The target was a carboxymuconolactone decarboxylase family protein from Kitasatospora: MSTPPTAEDRLARGLAEMARITGGHTPHLDAVDGIAPDLARYAAEFAFGDIYARGGLTTPERQLITLGVLAALGDAEPQLAAHVRAAFTVGLTVEQVVEAVMHIVPFAGFPRALNAMTVVERVVAEQREQQGTAPVPPGPGGERATTGS

The starting binder was a nanobody, numbered sequentially along its chain: QVQLVESGGGLVQPGGSLRLSCAASGFFFLSYIMNWVRQPPGKGLEWVSGIASVDGETTYADSVEGRFTIIRDNDKKMVYLQMTSLKTEDTAVYYCAREFGAEVTPTISGLDVEGQGTQVTVSS

All structures and outcomes described here came from computed predictions, and none from measurement.

## Variant 1: positions 26, 98, 110 and 111

The starting design, as the first template, received arginine in place of Gly26, glutamine in place of Arg98, and histidine in place of both Gly110 and Leu111. Gly26 had grazed target Asp30, and the others had no lasting contact.

Under these changes, predicted affinity for the target went down, and the template was kept. Arg26 still only grazed target Asp30, while His111 brushed target Thr146. Such faint contacts did not explain the loss.

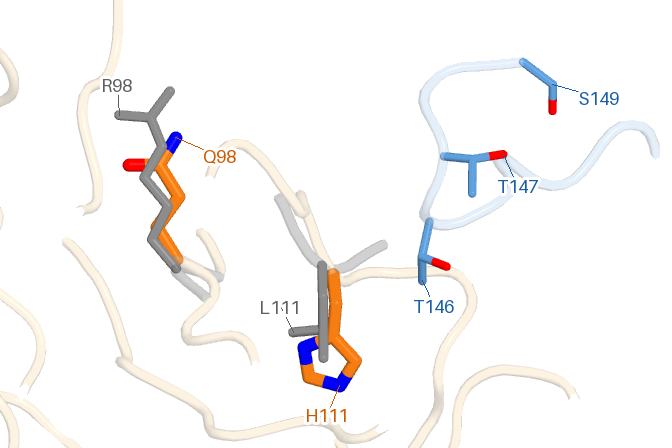
Glutamine in place of Arg98 and histidine in place of Leu111, with old side chains gray, new ones orange, and target Thr146, Thr147 and Ser149 blue. Throughout, dashed lines are the polar contacts of just the one model drawn; a bond that most other predictions lack is treated as absent in the text.

## Variant 2: positions 98 and 110

Methionine in place of Arg98 and leucine in place of Gly110 altered two residues that did not engage the target.

The pair left modelled affinity about the same and was not carried forward. The binder shifted and Met98 rested against target Pro140, a new nonpolar contact that brought no evident net benefit.

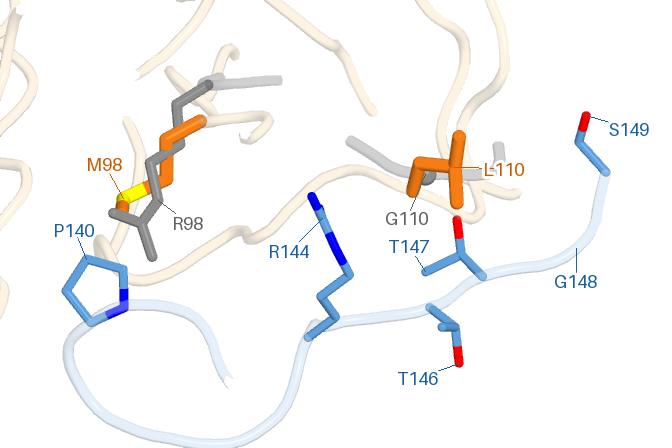
Methionine in place of Arg98 and leucine in place of Gly110, with target Pro140, Arg144 and Thr146 to Ser149.

## Variant 3: position 100

Leucine went in place of Phe100, whose ring had lain against target Ala19, in a helix, and Gly23 and Gly24, in a loop.

Under this change, the predicted interface became stronger, and the variant became the template. Leu100 met the same residues from a shifted pose. These offer mostly backbone and a methyl group, a surface that leucine may have fitted better than a rigid ring.

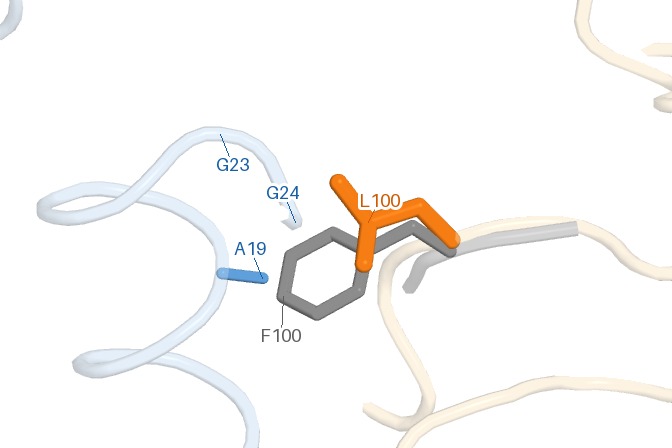
Leucine in place of Phe100 beside target Ala19, Gly23 and Gly24, with the old binder laid onto the new pose.

## Variant 4: positions 28, 30, 54 and 100

This variant had lysine in place of Phe28, tryptophan in place of Val54, and glutamine in place of both Leu30 and Leu100. Phe28 had nestled among target Leu15, Met18, Leu29, Ala40, Arg41 and Ala44, with a backbone hydrogen bond to Asp30. Leu30 had touched target Leu15 and Arg41; Val54, target Glu8, Leu11 and Ala12; and Leu100, target Ala19, Gly23 and Gly24.

Expected affinity fell steeply, and the template stood. The binder could no longer be placed reliably. Polar groups probably suited these largely nonpolar surfaces poorly, and tryptophan may have been too bulky, but the effects could not be separated.

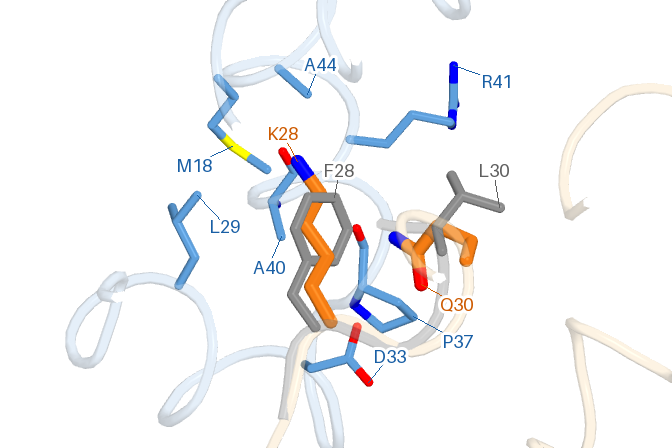
Lysine in place of Phe28 and glutamine in place of Leu30, laid onto the earlier pose near target Met18, Leu29, Ala40 and Arg41.

## Variant 5: positions 30 and 110

Threonine in place of Leu30 came with lysine in place of Gly110. Only Leu30 had made steady contact, with target Leu15 and Arg41.

Together they sharply lowered predicted affinity, and neither was kept. No dependable pose emerged. The shorter, more polar threonine may have lost leucine's packing, though the added charge could also have contributed.

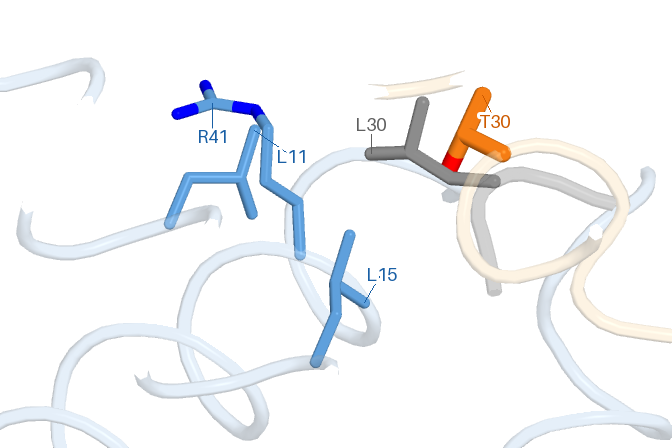
Threonine in place of Leu30, laid onto the earlier pose beside target Leu11, Leu15 and Arg41.

## Variant 6: position 56

Aspartate went in place of Gly56, which had no regular partner on the target.

The modelled interface became neither clearly stronger nor weaker, so the template remained. Although the pose moved, Asp56 also found no partner, which probably explained why its charge was tolerated.

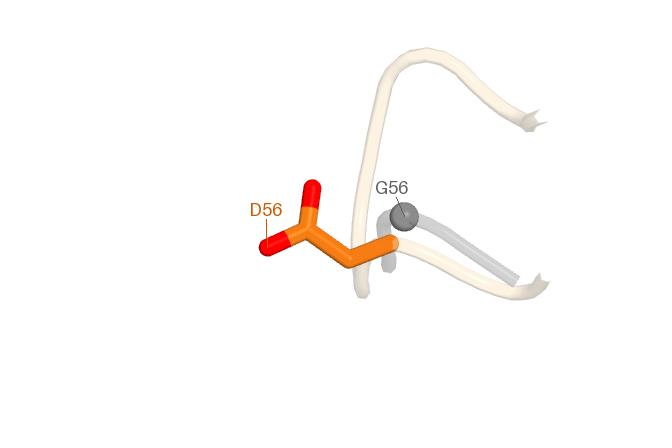
Aspartate in place of Gly56, with no target residue near enough to draw.

## Variant 7: positions 33, 102, 104 and 106

The changes were valine in place of both Ile33 and Ala102, isoleucine in place of Val104, and glycine in place of Pro106. None of the old residues had consistently touched the target.

Under these changes, predicted affinity went up, and all four entered the template. The binder shifted, and Val102 settled against target Leu15 and Ala16. As the only new side chain to engage the target, it was the likeliest contributor, although this variant did not isolate it.

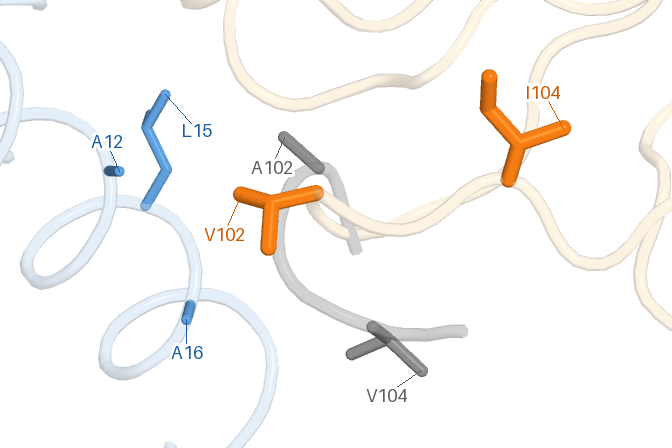
Valine in place of Ala102 and isoleucine in place of Val104, with target Ala12, Leu15 and Ala16.

## Variant 8: positions 32 and 101

Phenylalanine went in place of Tyr32, which had skimmed target Gly24, and serine in place of Gly101, which had skimmed target Ala19.

The pair greatly lowered computed affinity and was dropped. Both light contacts vanished, as did the packing of binder Leu30 against target Leu15. The tyrosine hydroxyl or glycine's backbone freedom may have helped to shape the binding loops.

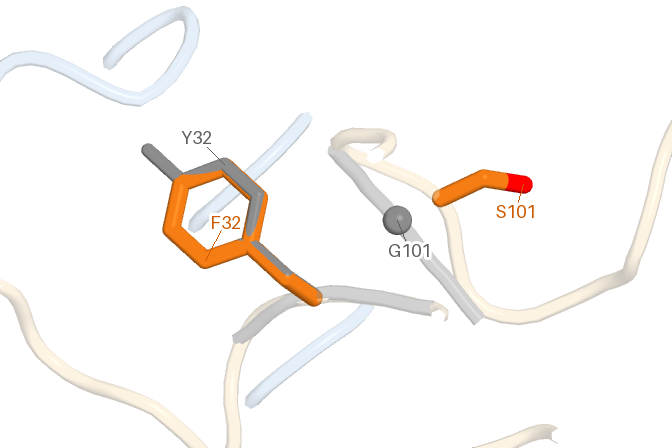
Phenylalanine in place of Tyr32 and serine in place of Gly101, with the old binder laid onto the new pose and no target residue in drawing range.

## Variant 9: positions 31 and 109

Alanine in place of Ser31 accompanied glutamate in place of Ser109. Ser31 had lightly touched target Leu15 and Met18, while Ser109 had no persistent contact.

The predicted interface became stronger, and this variant became the template. Ala31 kept the same light contacts, Glu109 gained none, and binder Leu30 came away from target Leu15. A methyl group may have suited the nonpolar neighbours better than a hydroxyl, but the contacts gave no clear explanation.

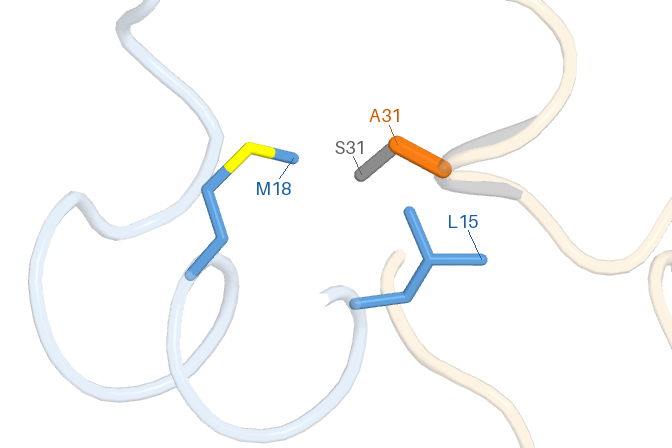
Alanine in place of Ser31, beside target Leu15 and Met18.

## Variant 10: position 102

Alanine returned in place of Val102, which had rested on target Leu15 and Ala16.

Under this reversal, expected affinity went down, and valine stayed. Ala102 held neither contact, suggesting that valine's extra methyl groups bridged a gap to the helix and supplied at least part of the gain in variant 7.

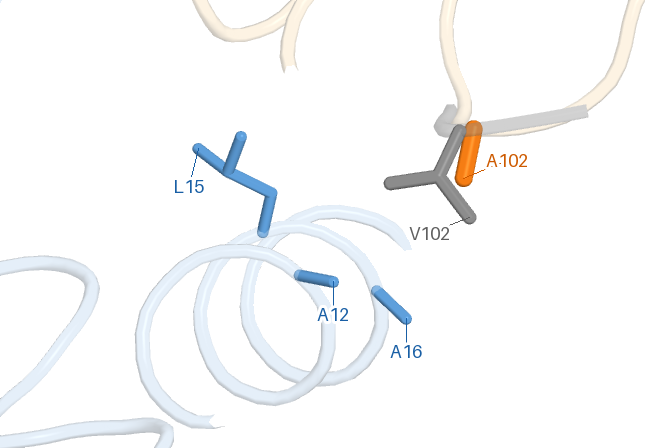
Alanine in place of Val102, with target Ala12, Leu15 and Ala16.

## Variant 11: positions 27 and 32

Arginine in place of Phe27 and leucine in place of Tyr32 removed two aromatic rings. Phe27 had brushed target Asp30 and Asp33, and Tyr32 target Gly24.

The changes lowered predicted affinity severely, and the template was retained. The binder's placement became uncertain, despite the acidic partners available to arginine. One or both rings may have supported the loops; both variants lacking Tyr32 fared badly, but neither changed it alone.

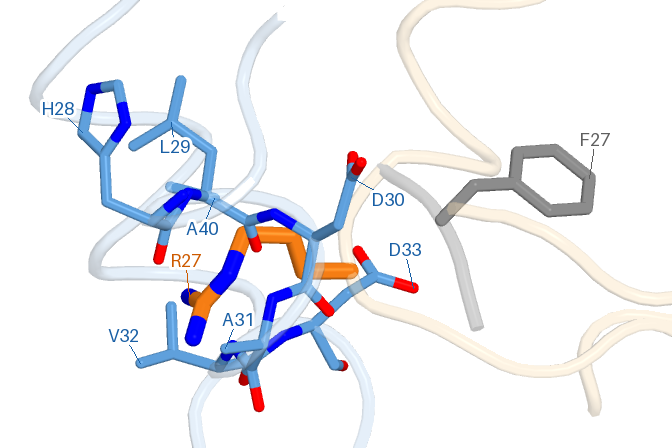
Arginine in place of Phe27, laid onto the earlier pose near target His28 to Asp33 and Ala40.

## Variant 12: position 52

Threonine went in place of Ala52, a residue without sustained target contact.

The computed interface stayed about as strong, and alanine was kept. Thr52 did not engage the target either, which probably made the change tolerable. Binder Leu30 regained target Leu15 without apparent advantage.

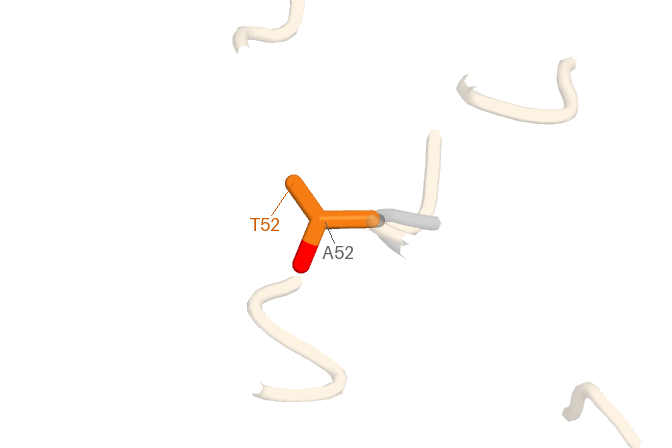
Threonine in place of Ala52, with no target residue close enough to show.

## Variant 13: position 100

Proline went in place of Leu100, which had covered target Ala19, Gly23 and Gly24.

Under this change, predicted affinity dropped sharply, and leucine remained. Pro100 lost target Ala19 and scarcely reached the glycines. Binder Lys77 stopped packing against target Asp33, although Phe27 now leaned on target Asp30 and Tyr32 hydrogen-bonded to the backbone of target Gly24. Proline probably lacked the necessary reach and may have distorted the loop.

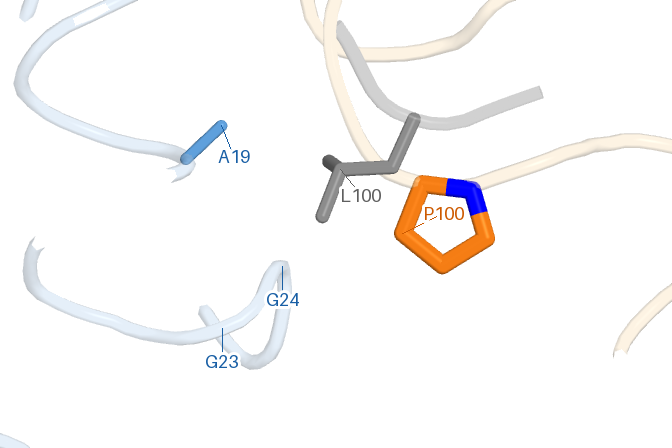
Proline in place of Leu100, with target Ala19, Gly23 and Gly24.

## Variant 14: positions 26, 28, 54 and 100

This variant combined aspartate in place of Gly26, tyrosine in place of Phe28, isoleucine in place of Val54 and valine in place of Leu100. Gly26 had grazed target Asp30, and the others had held the contacts described for variant 4.

The combination greatly reduced modelled affinity and was set aside. Tyr28 lost target Arg41 and Ala44 and gained Asp33, while Ile54 exchanged target Ala12 for Leu15. Asp26 and Val100 kept their predecessors' partners. Binder Leu30 and Lys77 lost their packing against target Arg41 and Asp33, respectively. A hydroxyl in a nonpolar pocket, or repulsion between Asp26 and target Asp30, could have contributed, but neither was tested alone.

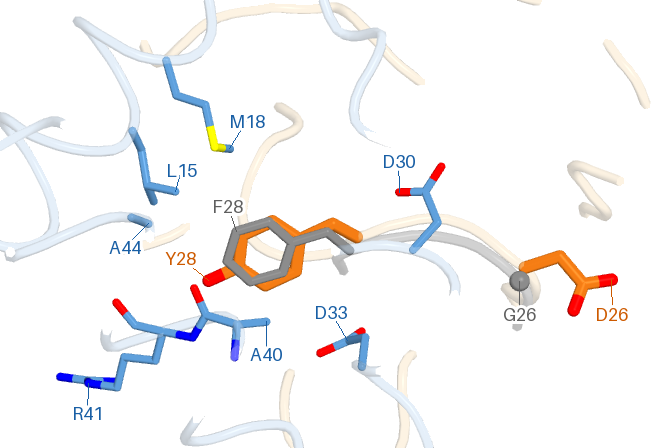
Tyrosine in place of Phe28 and aspartate in place of Gly26, with target Leu15, Met18, Asp30, Asp33, Ala40, Arg41 and Ala44.

## Variant 15: position 28

Alanine went in place of Phe28, whose ring had sat among target Leu15, Met18, Leu29, Ala40, Arg41 and Ala44.

The predicted interface became far weaker, and phenylalanine stayed. No reliable binding arrangement remained. A methyl group presumably left the pocket empty, pointing to the ring as an anchor.

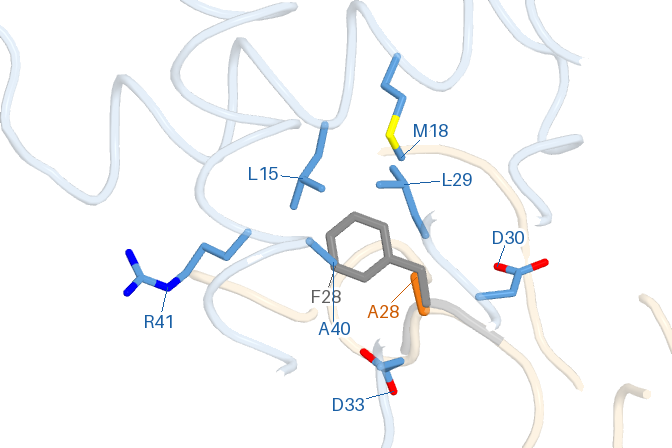
Alanine in place of Phe28, laid onto the earlier pose among target Leu15, Met18, Leu29, Ala40 and Arg41.

## The resulting design

The best design was variant 9, with a predicted interface far better than the starting one. It carried Ala31, Val33, Leu100, Val102, Ile104, Gly106 and Glu109: QVQLVESGGGLVQPGGSLRLSCAASGFFFLAYVMNWVRQPPGKGLEWVSGIASVDGETTYADSVEGRFTIIRDNDKKMVYLQMTSLKTEDTAVYYCARELGVEITGTIEGLDVEGQGTQVTVSS

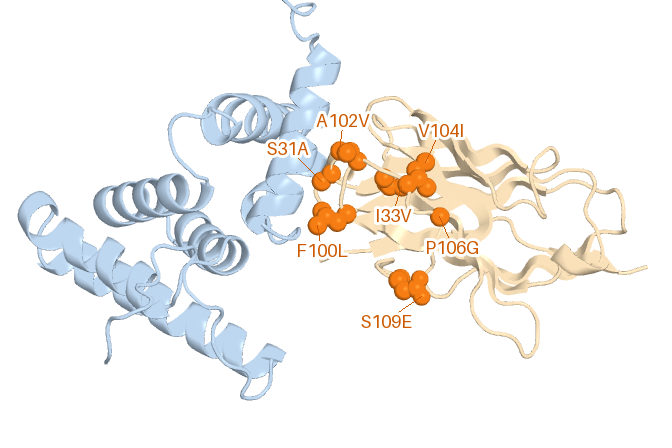
The whole final complex, with the target pale blue, the binder pale orange, and side chains that differ from the start as orange spheres.

The predictions favored a mainly nonpolar binding face with well-matched side chains: a phenylalanine ring at binder position 28 for the pocket between helices, leucine at 100 for target Ala19, Gly23 and Gly24, and valine at 102 to reach target Leu15 and Ala16. Around these, Leu30 lay against target Arg41, Val54 against target Glu8, Leu11 and Ala12, and Lys77 formed a salt bridge with target Asp33 and a hydrogen bond to its backbone, though none of these three was varied alone.

They disfavored alanine at 28 or 102 and proline at 100. Less certainly, because the changes came in groups, they argued against polar side chains at 28 and 30 and against disturbing Phe27, Tyr32 or Gly101.